Target, a PilZ domain-containing protein from Pseudomonadota (possibly a single domain of it): MAAFGSARPVDERGTPRDEVHFRTRAFGPDARPVNLLIVNISALGLMARCDVPYKVGDRLTVTLPVVGVITTEIRWLLGGRIGCELDQAIELADYYDLLAVLLRGR

Starting design, an 83-residue minibinder: MTFEEAKKILIAKIGKKPEDLDRVLKENGVSAEKMESEKFVYEDETYELQVIEFISGSRYAVLSKIDENGSPELVAILNLDEQ

A model of the two together, with the target as the first chain:
Amino acid sequence: MAAFGSARPVDERGTPRDEVHFRTRAFGPDARPVNLLIVNISALGLMARCDVPYKVGDRLTVTLPVVGVITTEIRWLLGGRIGCELDQAIELADYYDLLAVLLRGR
Amino acid sequence: MTFEEAKKILIAKIGKKPEDLDRVLKENGVSAEKMESEKFVYEDETYELQVIEFISGSRYAVLSKIDENGSPELVAILNLDEQ
Repeated sequence: MAAFGSARPVDERGTPRDEVHFRTRAFGPDARPVNLLIVNISALGLMARCDVPYKVGDRLTVTLPVVGVITTEIRWLLGGRIGCELDQAIELADYYDLLAVLLRGR
Repeated sequence: MTFEEAKKILIAKIGKKPEDLDRVLKENGVSAEKMESEKFVYEDETYELQVIEFISGSRYAVLSKIDENGSPELVAILNLDEQ
């Protein structure tokens, strides 16, 4: 069940994304740490630069301000970027608080 | 456009400043319907050409240079629907 008290499964037609540049730590398979540069984000997913050659289906636990540690699944890897789908949508109020922090920090 | 046609166009972009892939891709989400890839050698460097169709229907080809550790560096992108 997603944020807003009942977000629907993802509809990829037009979920807006916000451009950010936020460096953080994540943990991949076997809890191995990895540094990510998050370059865009929405309540449903994120894209990051990542130098570890993960595979589609690998899971990352990503550290974010406001919302803490979130769980994601890699849906694609492209040109040194990974597209990650969040297991659960970030609730809208938390998402705007998160976005405010991400945009102030650069 | 075919895989080989995209490859030729992308090879011609080697050495030029790459487009801002992050900005171009942010509009397409994180879910893909298809992804295909091929590695090849060009001028003694290893490259990977990836073709992706997002669930939105948008299609892109992306060329990366692959270093000794398997890490990709973006070289070029091509929007397959606008060529």

The site centred on the target's W76 and L78, exposed on a strand with M47 nearby, and was bordered by the target's charged E12, E19, R49 and R81. From the binder's second helix, L21 lay against target R81, L25 met target M47, W76 and L78, D22 formed salt bridges with target R49 and R81, and K26 paired with target E19. In the following loop, binder V30 made a backbone hydrogen bond to target W76. The binder's sheet brought M35, Q50, I52, F54 and V62 around target W76 and L78. All structures here, and every gain, loss or lack of change, were computed rather than measured.

## Round 1: L21T

L21T was predicted to impair binding, and the starting design remained the baseline. The leucine had rested against target R81, whose side chain offers a hydrocarbon stretch beneath its charged tip. Threonine is shorter, more polar and less suited to a helix, any of which might have mattered. The variant could not be placed reliably on the target, so its contacts were unknown.

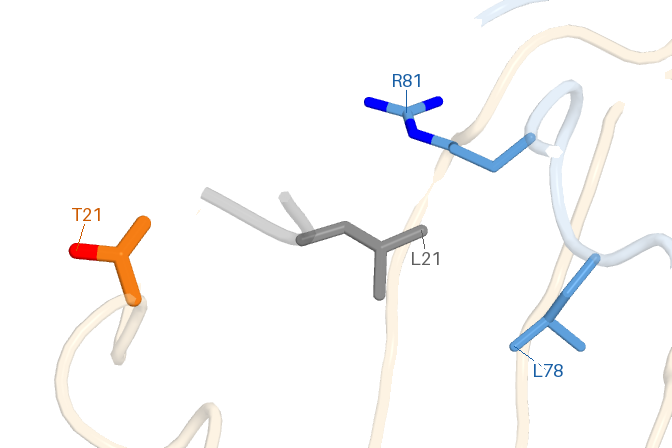
L21T near target L78 and R81, with the variant laid onto the earlier pose, the old side chain in gray, the new one in orange and target residues in blue. Each close-up shows one of several predicted models, with close polar atoms joined by dashes; the description keeps to bonds found in a majority of the models.

## Round 2: V30D

With V30D, predicted binding was essentially unchanged, and the mutation was not kept. The loop valine had hydrogen-bonded to target W76 and lain against target G83, C84 and E85. Aspartate only grazed target G14, R17 and W76, and the binder shifted, bringing its K26 against target E19 and its I55 against target R13. These contacts may have offset the losses.

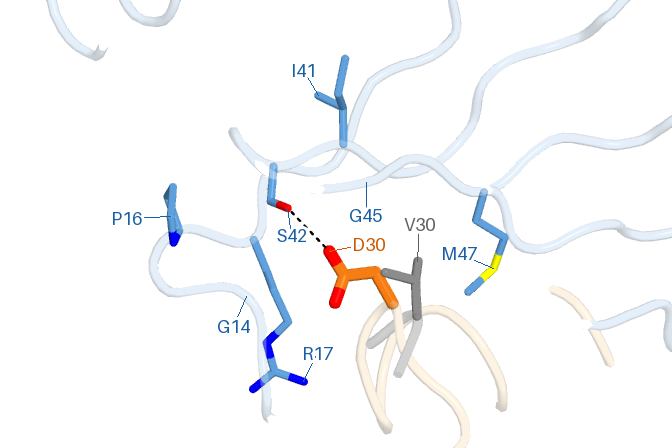
V30D with the old binder laid onto the new pose, near target G14, P16, R17 and M47.

## Round 3: A32P

The A32P variant was predicted to bind much more tightly and became the baseline. Alanine, in the loop between the binder's second helix and first strand, had made no consistent contact. Proline brushed target R75 and W76, and binder V30 settled against target W76. Such light contacts hardly explained so large a gain. Proline restricts the backbone, so it may have held the loop in a shape that fitted the target.

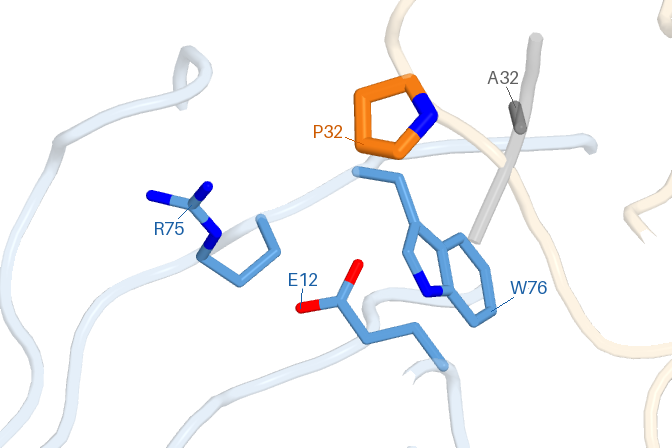
A32P beside target E12, R75 and W76, with the old binder laid onto the new pose.

## Round 4: V62L

V62L sharply reduced predicted binding and was dropped. On the binder's third strand, leucine met target L78 just as valine had, but binder P72 lost its contact with target G80. Both side chains are hydrophobic, so shape was the likelier problem: leucine branches farther from the backbone and is less inclined to form a strand. The contacts alone did not account for the size of the drop.

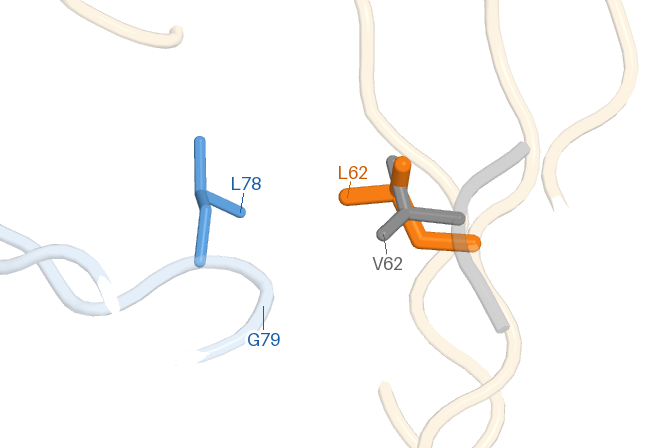
V62L facing target L78 and G79.

## Round 5: V62W and N69M

Predicted affinity was far lower with V62W and N69M together, and neither was kept. In the baseline, V62 touched target L78, while N69, in a loop, only skimmed target P53. No dependable bound arrangement emerged for the variant. Tryptophan may have been too bulky for the space beside target L78, but its effect could not be separated from that of replacing a polar loop residue with methionine.

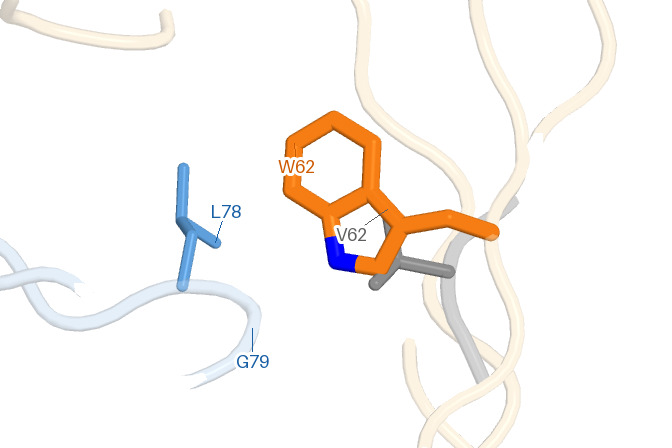
V62W alongside target L78 and G79.

## Round 6: P32W and M35Q

The combination of P32W and M35Q was predicted to be harmful, so the baseline stood. Tryptophan lay more fully against target W76 than proline had, whereas glutamine gave up the methionine's contact with target L78. Binder V30 also drew away from target W76, and binder Q50 lost its hydrogen bond to the backbone of target G79. A more flexible loop, poorer hydrophobic cover for target L78, or both could have outweighed the new aromatic contact.

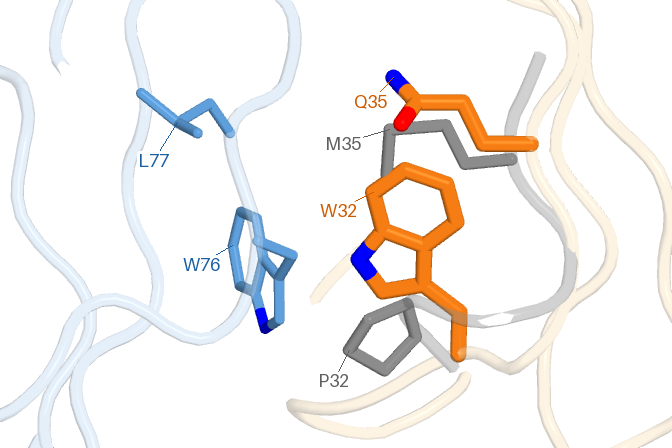
P32W and M35Q near target W76 and L77, with the old binder laid onto the new pose.

## Round 7: T46N

T46N was predicted to be harmless but offered no clear gain, and the baseline stayed as it was. Neither threonine nor asparagine at this position on the binder's second strand made a lasting contact with the target, consistent with an exchange of small polar residues away from the interface.

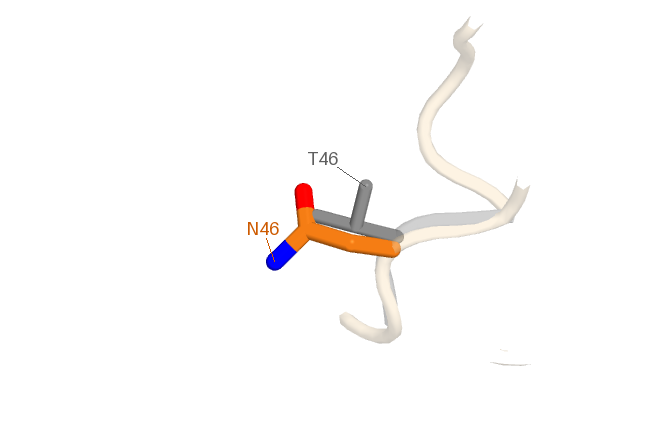
T46N, with no target residue close enough to be drawn.

## Round 8: K26F and T46N

Pairing K26F with T46N improved predicted binding, and both entered the baseline. Lysine had touched target P9 and formed a salt bridge with target E19. Phenylalanine spread across target P9, R17, D18, E19 and N40, while binder R23 took up the pairing with target E19.

Binder N46 still made no contact and had been neutral alone, so K26F was the probable source of the gain. A flat ring can lie against a proline and the carbon portions of polar residues, and here it apparently added that surface without leaving the target's charge unpaired.

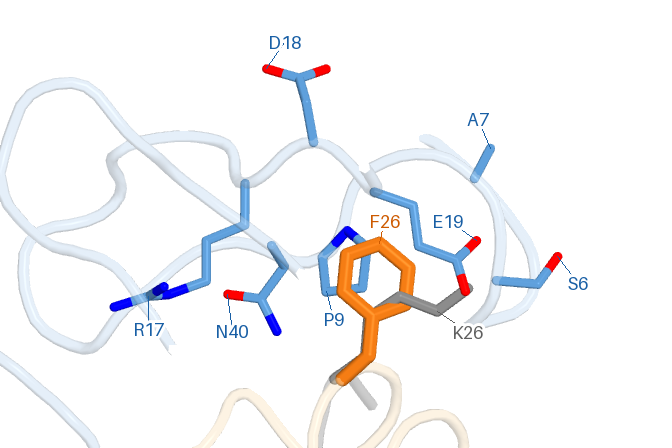
K26F among target P9, R17, D18, E19 and N40.

## Round 9: D22Q

The D22Q variant was predicted to bind far more weakly and was set aside. Glutamine preserved the contact with target V39 but lost the aspartate's salt bridges to target R49 and R81. An amide can hydrogen-bond but cannot balance the charge of neighbouring arginines, which suggested that a negative charge mattered at this point on the helix.

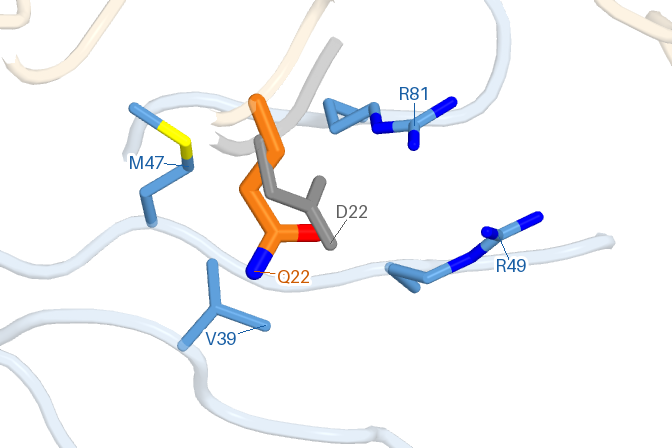
D22Q opposite target V39, M47, R49 and R81.

## Round 10: V62F

V62F was predicted to improve binding and was carried forward. Phenylalanine contacted target L78, as valine had, and the differences appeared elsewhere. Binder L21 reached target L78, P32 closed on target R75, and I55 met target D11. In exchange, binder Q50 lost its hydrogen bond to the backbone of target G79, and P72 parted from target G80.

Since leucine had fared badly here on an earlier baseline, added bulk alone was not the explanation. The flat ring may have fitted beside target L78 in a way that seated the rest of the binder better.

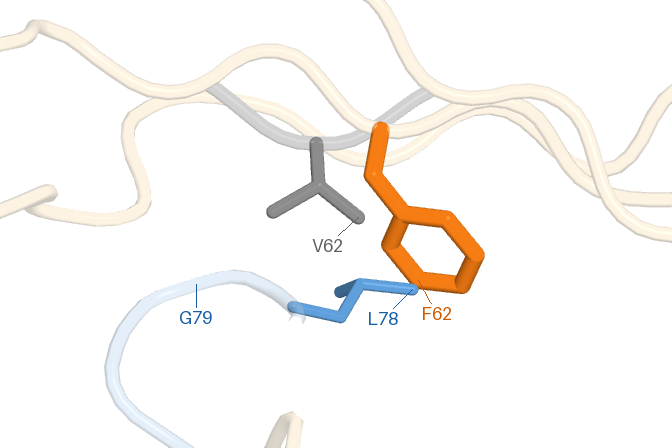
V62F next to target L78 and G79.

## Round 11: L74Y

L74Y left predicted affinity about the same and was not adopted. Leucine, on the binder's fourth strand, had only just reached target G79, and tyrosine made fuller contact with it. Glycine has no side chain to bury, so the closer approach may have been worth little.

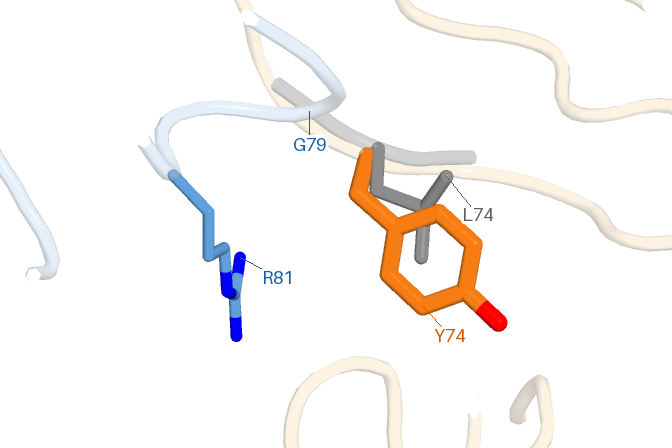
L74Y near target G79 and R81.

## Round 12: D22E and L74P

Together, D22E and L74P greatly reduced predicted binding, and the baseline was retained. Glutamate kept the salt bridges to target R49 and R81 and the contact with target V39, while proline sat closer to target G79 than leucine had. Binder L25 moved from target R81 to L78, and binder M35 lost touch with target L78.

These changes did not readily explain the large loss. Proline lacks a backbone amide hydrogen and may have disturbed the fourth strand, or the longer acid may have displaced the helix. Neither mutation was tested alone.

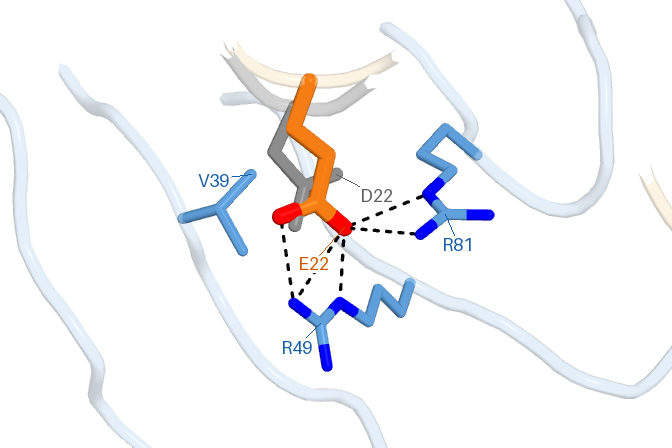
D22E facing target V39, R49 and R81.

## Round 13: L25W and I55E

L25W with I55E was predicted to be very harmful, and both were discarded. In the baseline, L25 nestled among target M47, W76 and R81, and the loop residue I55 lay against target D11 and E12. The variant's position on the target was too uncertain to interpret. Tryptophan could have crowded the leucine's space, and glutamate could have been repelled by the target's acidic loop, but their separate effects were unknown.

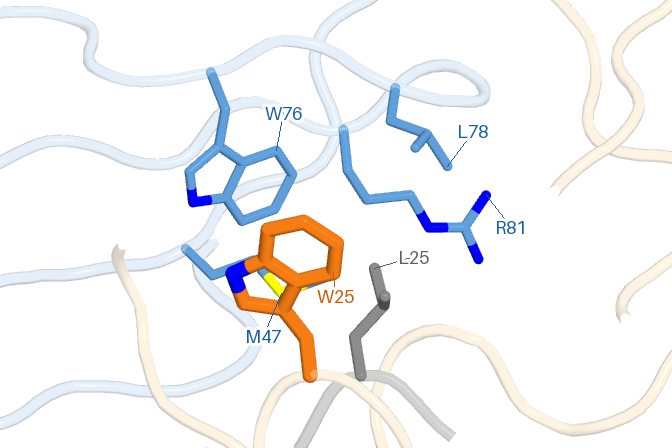
L25W among target M47, W76, L78 and R81.

## Round 14: L21Q and E27V

Predicted affinity was much lower after L21Q and E27V, so the baseline held. On the second helix, L21 had covered target L78, G79 and R81, whereas E27 made only glancing contact with target P9. No trustworthy model of the bound variant was obtained. The result echoed L21T, which also put a polar residue in place of this leucine, although valine is a poor helix former and may have contributed.

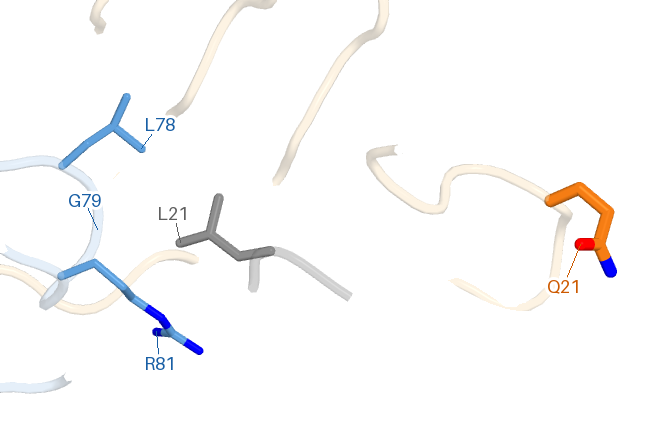
L21Q near target L78, G79 and R81, with the variant laid onto the earlier pose.

## Round 15: F62N

F62N was predicted to impair binding severely, and phenylalanine stayed. Asparagine still touched target L78. Binder L25 gained contact with that leucine, Q50 regained its hydrogen bond to target G79, and P72 returned to target G80. However, binder P32, M35 and I55 lost their contacts with target R75, W76 and D11, respectively. A small polar amide was probably a poor cover for target L78, and the recovered contacts evidently did not compensate.

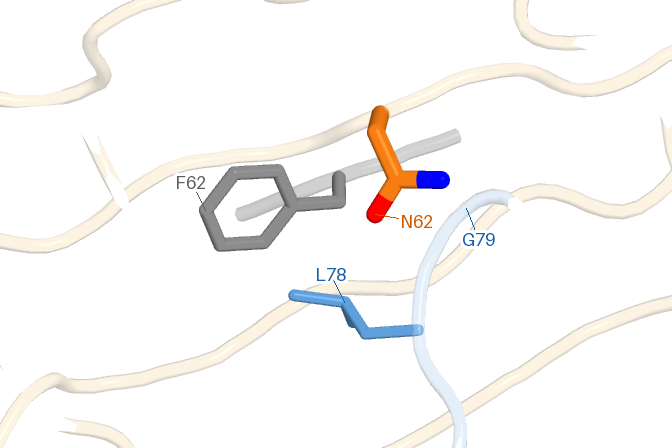
F62N beside target L78 and G79.

## Round 16: Q50N

The Q50N variant was predicted to bind more weakly and was not kept. From the binder's second strand, glutamine had lain against target L78 and hydrogen-bonded to the backbone of target L77. Asparagine kept the contact but lost the bond, probably because the same amide on a chain one carbon shorter could not reach.

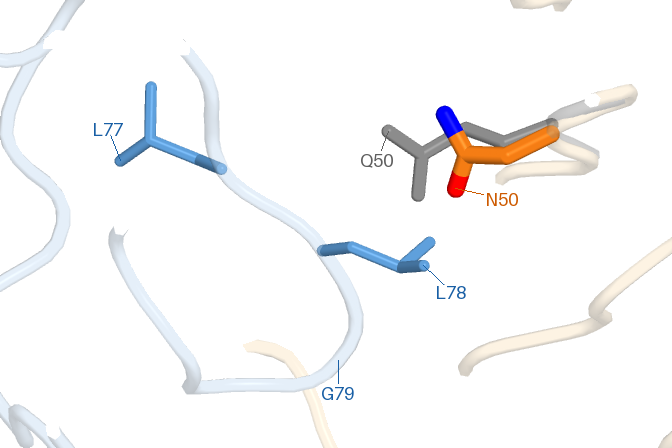
Q50N alongside target L77, L78 and G79.

## The best design and what the predictions favored

The best design came from round 10. It carried K26F, A32P, T46N and V62F and was predicted to bind far more tightly than the start, with a confidently modelled interface.

Final sequence: MTFEEAKKILIAKIGKKPEDLDRVLFENGVSPEKMESEKFVYEDENYELQVIEFISGSRYAFLSKIDENGSPELVAILNLDEQ

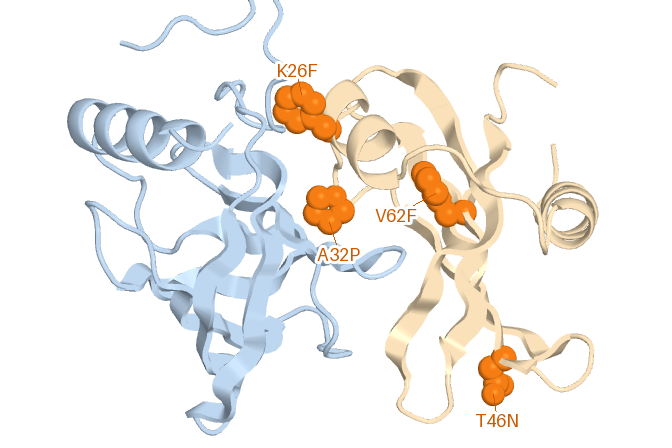
The whole final complex, with the target in pale blue, the binder in pale orange and the side chains that differ from the start as orange spheres.

The predictions favored a closely fitted hydrophobic surface around target W76 and L78, supplied by binder L21, L25, V30, P32, M35 and F62. Single mutations supported leucine at 21, proline at 32 and phenylalanine at 62. The case for L25 and M35 rested on their contacts and on paired mutations, and position 30 tolerated aspartate in the starting design, with a shifted pose.

Around that surface, they favored a negative charge at binder position 22 facing target R49 and R81, a glutamine at 50 long enough to reach the backbone of target L77, and phenylalanine at 26 against the target's P9 and R17 to E19, with binder R23 supplying the salt bridge. T46N and L74Y made little difference.

The predictions argued against polar residues at binder positions 21 and 62, leucine at 62, a neutral amide at 22 and a shorter side chain at 50. Tryptophan at 25, 32 or 62, glutamine at 35, glutamate at 55 and proline at 74 also looked worth avoiding, though each was seen only alongside another mutation.